Interviewer: The target is a cation transporter dimerization domain-containing protein from Bacillaceae: YKDIIFANEGVKGLKDIRRRNYGNNEVIDVVILVDANLEITEAHDVASVVEKKMVEEQGVYEVHVHVEPKEA

The starting antibody Fv, numbered sequentially along each chain, is: VH: QVQLQQSGADLVRPGASVKLSCTASGFTINDYYLHWVKQRPEQGLEWIGRIFPRSGSTKYAPKFQDKATLTADTSSNTAYLQLSSLTSEDTAVYYCGRVNKDASWGQGTTLTVSS VL: DIVMTQSQKLMSTSVGDRVSITCKASQIVNDLLAWYQQKPGQSPKPLIYLASRRYTGVPDRFTGSGSGTDFTLTINNVQSDDLADYFCLQSYYSLYTFGAGTKLELK

Designer: All structures and binding effects here are predicted, not measured.

Interviewer: What comes of the first round, heavy R54M/D102Y with light S94D?

Designer: Computed binding goes up, making this the incumbent. Heavy Met54 keeps the arginine's packing against target Asp45 and Val49 without placing a positive charge near target Lys52. Heavy Tyr102 reaches target Ala7 and hydrogen-bonds to Glu57, where aspartate had no stable contact. Light 94 only grazes the target either way. Both heavy swaps plausibly help, but neither is isolated.

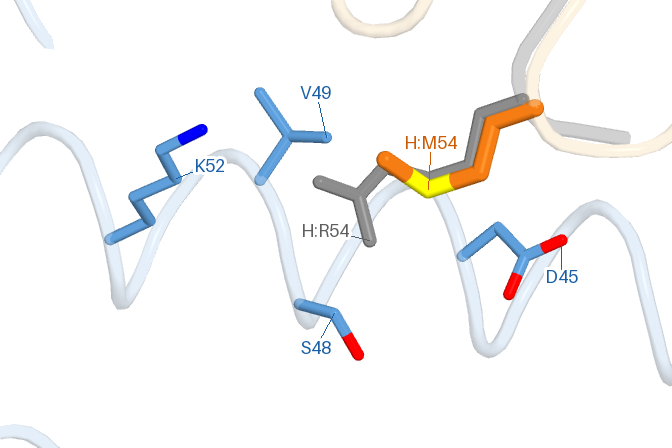
Heavy R54M beside target Asp45, Ser48, Val49 and Lys52, with the old side chain gray, the new orange and target residues blue. These views use one predicted model apiece and draw its polar contacts as dashes; the text goes by what most predictions agree on, which may be fewer bonds.

Interviewer: What about light Y96V?

Designer: The modelled interaction gets weaker, so the incumbent stays. Light Tyr96 hydrogen-bonds to target Glu9 and Lys12. Valine, short and lacking a hydroxyl, holds neither, which probably explains the loss.

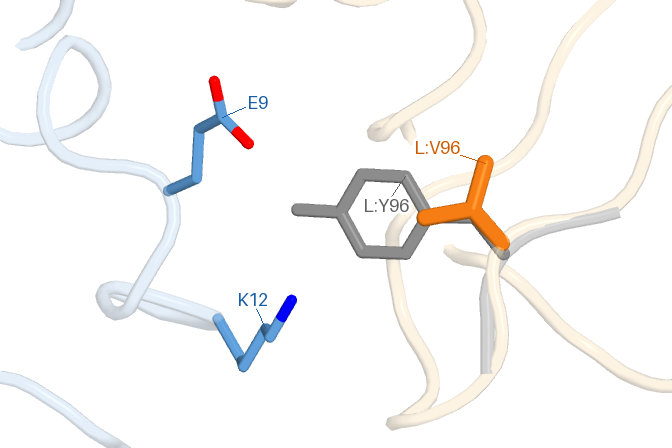
Light Y96V with target Glu9 and Lys12.

Interviewer: And heavy V99T?

Designer: It brings a predicted gain and is carried forward. The backbone at heavy 99 already hydrogen-bonds to target Glu9. Threonine keeps that bond and adds packing and a side-chain hydrogen bond. It is about valine's size, so it likely gives the carboxylate a donor without crowding it.

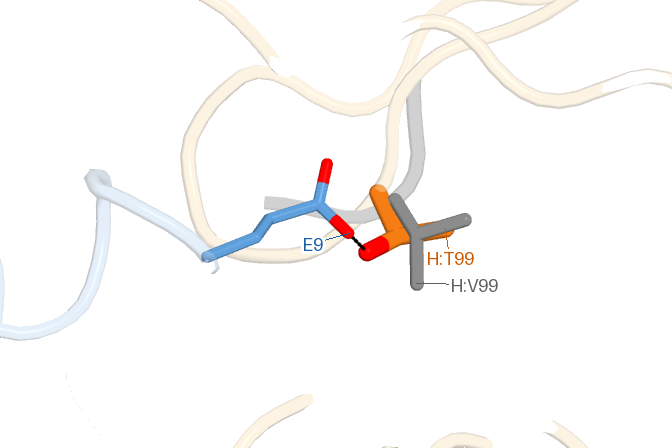
Heavy V99T with target Glu9.

Interviewer: How does heavy S57F with light Y49F fare?

Designer: The pair is predicted to be tolerated, with no real change, and the incumbent stands. Heavy Phe57 trades a hydrogen bond to target Glu42 for added packing on Glu39. Light Phe49, in the framework, loses its hydrogen bond to target Asp3 but still rests against it. Both hydroxyls may be dispensable, or opposing effects may cancel.

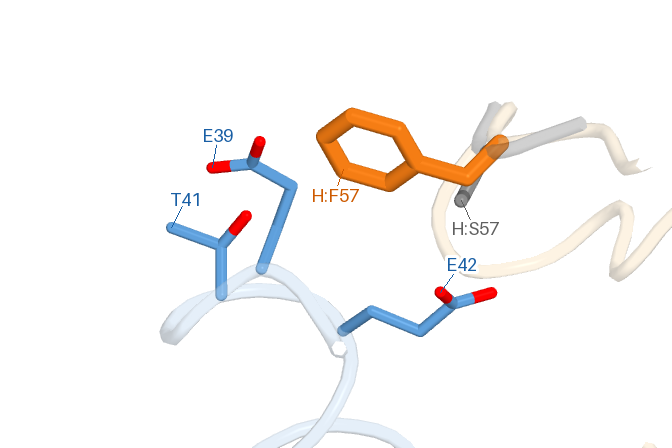
Heavy S57F with target Glu39, Thr41 and Glu42.

Interviewer: What happens with heavy D31V/H35D/K101N?

Designer: Computed binding goes down sharply, and the swaps are dropped. Heavy Val31 gives up salt bridges to target Lys52 and Lys53, and heavy Asn101 gives up the bridge to target Asp3, despite gaining hydrogen bonds to the target backbone. Heavy Asp35 puts a negative charge beside target Glu9, where histidine made a hydrogen bond. Any of these could contribute.

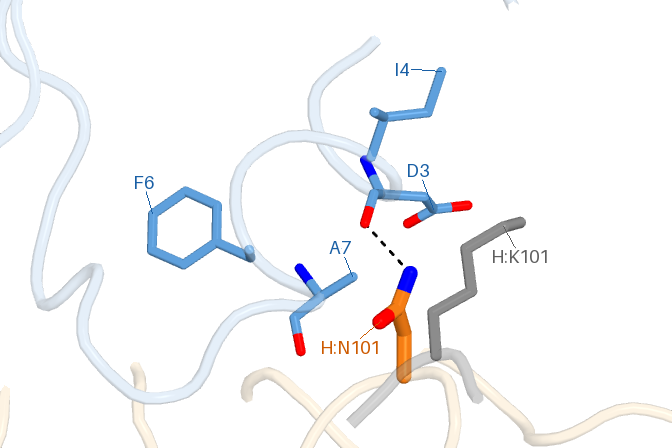
Heavy K101N with target Asp3, Ile4, Phe6 and Ala7.

Interviewer: And heavy Y33V with light Y49H?

Designer: That is expected to be a much weaker binder than the incumbent. Heavy Val33 still touches target Glu9 but loses Gly10 and the hydrogen bond to Glu42. Light His49 no longer holds target Asp3. The smaller side chains seem unable to span the gaps the tyrosines fill.

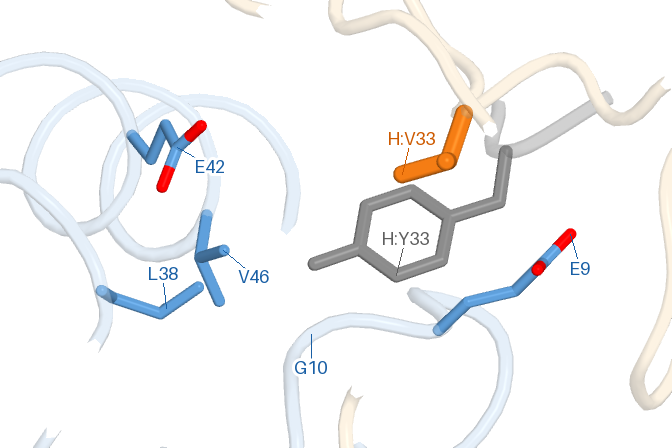
Heavy Y33V with target Glu9, Gly10, Leu38, Glu42 and Val46.

Interviewer: What does heavy F52Y with light Y55Q do?

Designer: The modelled interaction gets stronger, and both swaps join the incumbent. Heavy Tyr52 keeps the ring against target Glu42, Asp45 and Val46 and adds a hydrogen bond to Asn8. Light 55 has no lasting target contact before or after, so the new hydroxyl is the likelier cause, though this round cannot separate them.

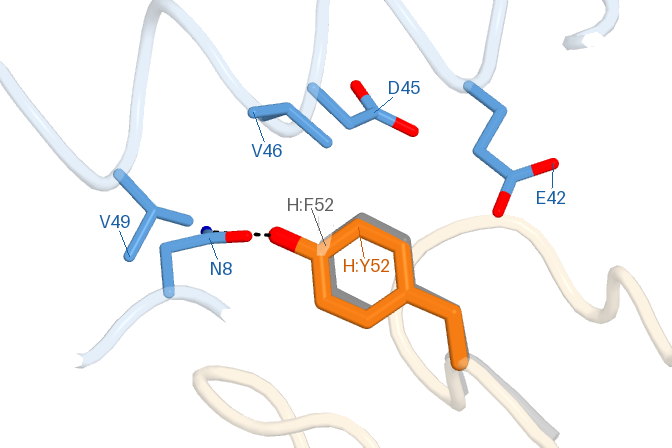
Heavy F52Y with target Asn8, Glu42, Asp45, Val46 and Val49.

Interviewer: How about heavy S55E with light Y92E?

Designer: A large predicted loss follows, so neither is kept. Heavy Glu55 hydrogen-bonds to target Thr41 but brings negative charge near Asp45, and heavy Tyr52 loses its bond to target Asn8. Light Glu92 forms a salt bridge with target Lys70, sacrificing the tyrosine's packing on Lys12 and Lys70 and its bond to the Glu71 backbone. Repulsion and lost contacts apparently outweigh the additions.

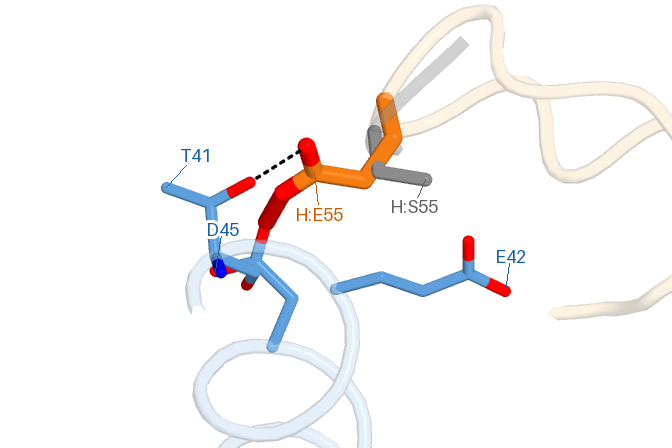
Heavy S55E with target Thr41, Glu42 and Asp45.

Interviewer: And heavy T99L with light S91A?

Designer: This pair is predicted to be severely damaging and is set aside. Both positions keep their backbone bonds, to target Glu9 and Lys12 respectively. But leucine cannot supply threonine's side-chain hydrogen bond to Glu9, and light Tyr96 loses its own. An enclosed carboxylate short of partners is costly, which may be the problem here.

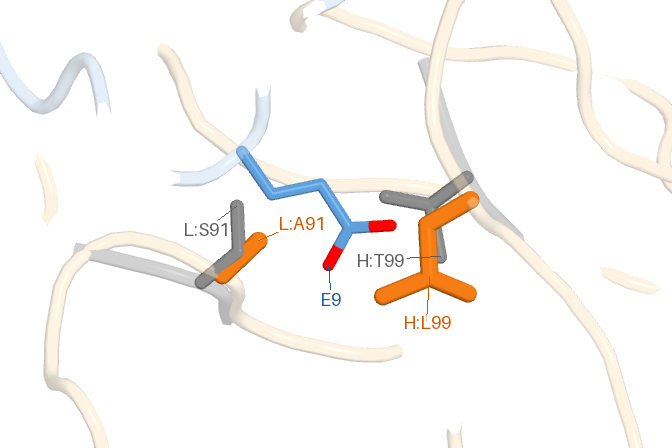
Heavy T99L and light S91A with target Glu9.

Interviewer: What comes of light S91Y/Y93H/Y96D?

Designer: Computed binding goes down steeply from the incumbent. Light Asp96 replaces a hydrogen bond to target Glu9 with a like charge, and heavy Thr99 loses its backbone bond to that glutamate. Light 91 keeps its backbone bond to target Lys12 and light 93 stays peripheral, so I suspect the aspartate most.

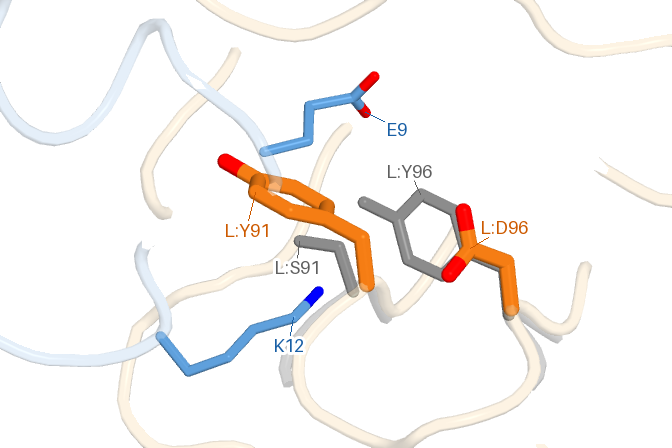
Light S91Y/Y96D with target Glu9 and Lys12.

Interviewer: What about light Y96N alone?

Designer: It is expected to be a weaker binder, so tyrosine stays. Asparagine can donate hydrogen bonds, yet the bond to target Glu9 disappears. Polarity without reach appears insufficient.

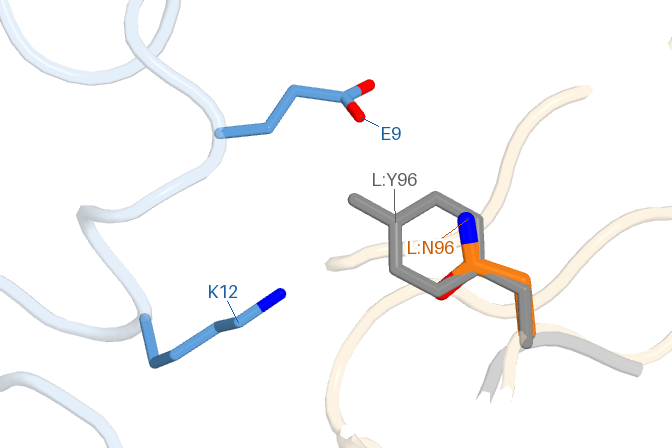
Light Y96N with target Glu9 and Lys12.

Interviewer: And heavy Y102M with light Y49V/Y92L?

Designer: The predicted loss is large, and the incumbent holds. In the incumbent, heavy Tyr102 engages target Ala7 and Glu57, light Tyr49 target Asp3, and light Tyr92 target Lys12, Lys70 and Glu71. The variant cannot be placed reliably on the target, so what the replacements do is unknown.

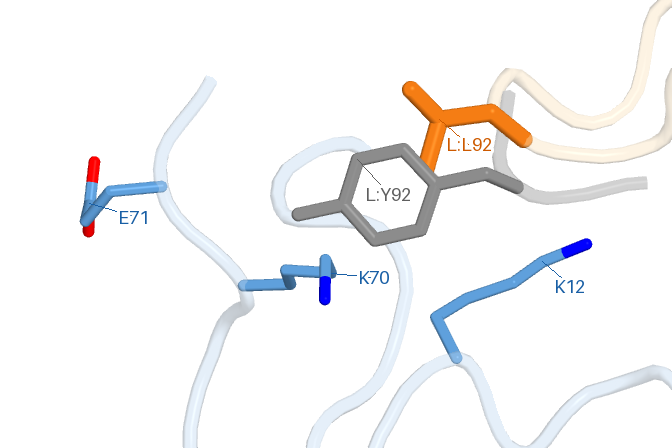
Light Y92L with target Lys12, Lys70 and Glu71.

Interviewer: How does heavy D31N with light Y49R/S91V turn out?

Designer: The modelled interaction gets much weaker, and nothing carries forward. Heavy Asn31 lacks the charge that pairs with target Lys52 and Lys53, and light 49 loses the ring that meets target Asp3. Again the complex is too uncertain for new contacts to explain the result.

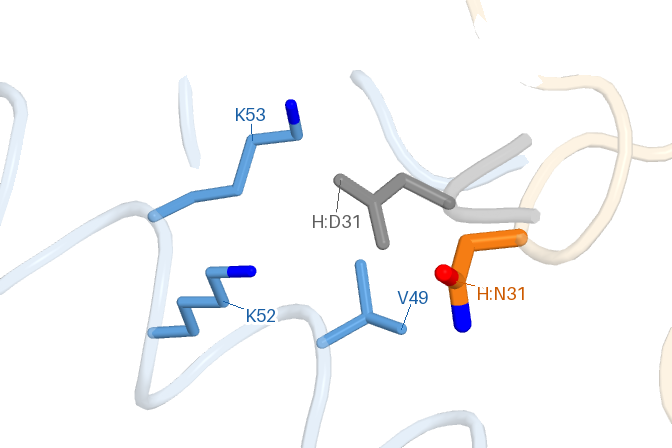
Heavy D31N with target Val49, Lys52 and Lys53.

Interviewer: What about heavy D31R/Y33W with light L50F?

Designer: Against the incumbent, computed binding goes down a long way. The antibody also sits differently: heavy Arg31 pairs with target Glu26, heavy Trp33 meets target Tyr61, and light 50 moves from target Lys2 and Phe6 to Lys53. Reversing a charge that faces lysines and enlarging a packed ring may each disfavor the original arrangement.

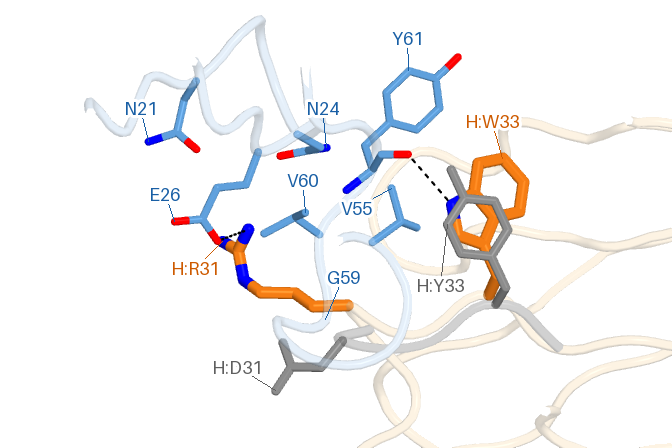
Heavy D31R/Y33W near target Glu26, Val60 and Tyr61, with the old binder laid onto the new pose.

Interviewer: And heavy Y33F with light Y96K?

Designer: Together they are predicted to be very damaging, and both are dropped. Heavy Phe33 keeps its packing but loses the hydrogen bond to target Glu42. Light Lys96 forms a salt bridge with target Glu9 but sits near target Lys12, which loses contact with light Tyr92. That Glu42 bond also vanishes in the tolerated fourth round, so repulsion between the lysines is a plausible contributor.

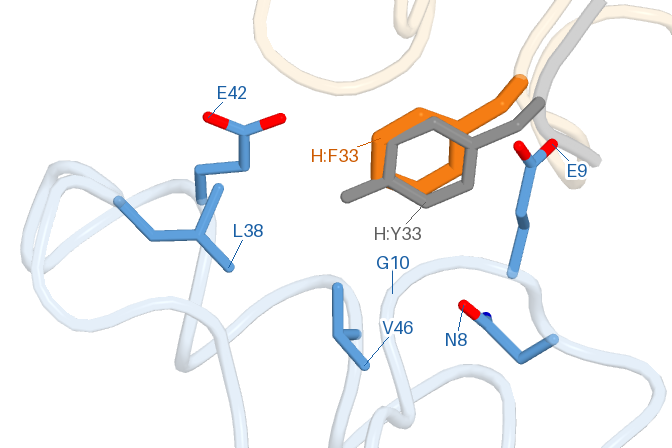
Heavy Y33F with target Glu9, Gly10, Glu42 and Val46.

Interviewer: What does light Y49L do?

Designer: It gives a large predicted loss, leaving the incumbent in place. Leucine loses both the hydrogen bond and the packing against target Asp3, and some heavy-chain contacts shift. Phenylalanine keeps that packing while histidine does not, suggesting that a six-membered aromatic ring matters more than the hydroxyl.

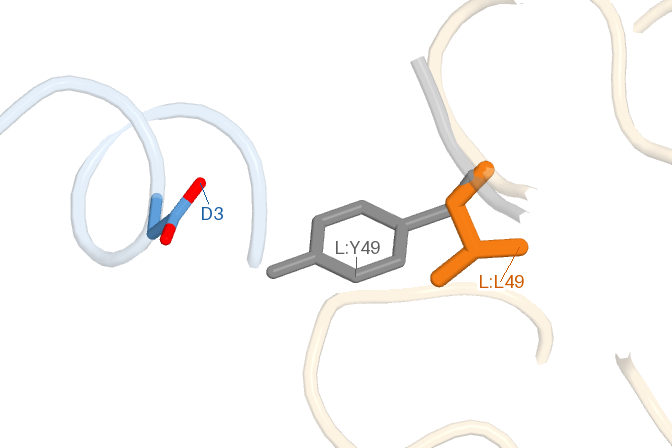
Light Y49L with target Asp3.

Interviewer: Which design comes out best overall?

Designer: The incumbent from round seven, carrying heavy F52Y/R54M/V99T/D102Y and light Y55Q/S94D. Its modelled interface is confident, and it is expected to be a much stronger binder than the start. Its sequence is: VH: QVQLQQSGADLVRPGASVKLSCTASGFTINDYYLHWVKQRPEQGLEWIGRIYPMSGSTKYAPKFQDKATLTADTSSNTAYLQLSSLTSEDTAVYYCGRTNKYASWGQGTTLTVSS VL: DIVMTQSQKLMSTSVGDRVSITCKASQIVNDLLAWYQQKPGQSPKPLIYLASRRQTGVPDRFTGSGSGTDFTLTINNVQSDDLADYFCLQSYYDLYTFGAGTKLELK

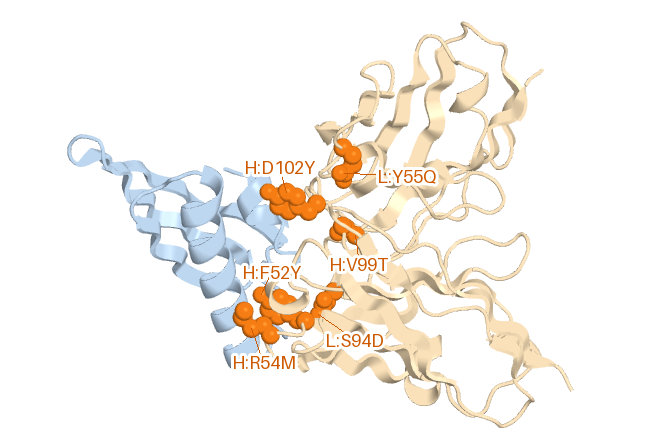
The whole final complex, target pale blue and binder pale orange, with side chains that differ from the start as orange spheres.

Interviewer: So what does this target want from a binder?

Designer: The predictions favor hydrogen-bond donors around target Glu9: histidine at heavy 35, threonine at heavy 99 and tyrosine at light 96. They also favor tyrosine, or perhaps phenylalanine, at light 49 against target Asp3. Single swaps support heavy Thr99 and light Tyr49 and Tyr96; the rest is inferred from combined swaps.

Those rounds favor tyrosines that both pack and hydrogen-bond at heavy 33, 52 and 102 and light 92, an uncharged packing residue at heavy 54, an acid at heavy 31 facing target Lys52 and Lys53, and lysine at heavy 101 facing target Asp3. They argue against shrinking the contacting rings, placing acids near target Glu9 or Asp45, and adding a salt bridge that costs packing or brings like charges together.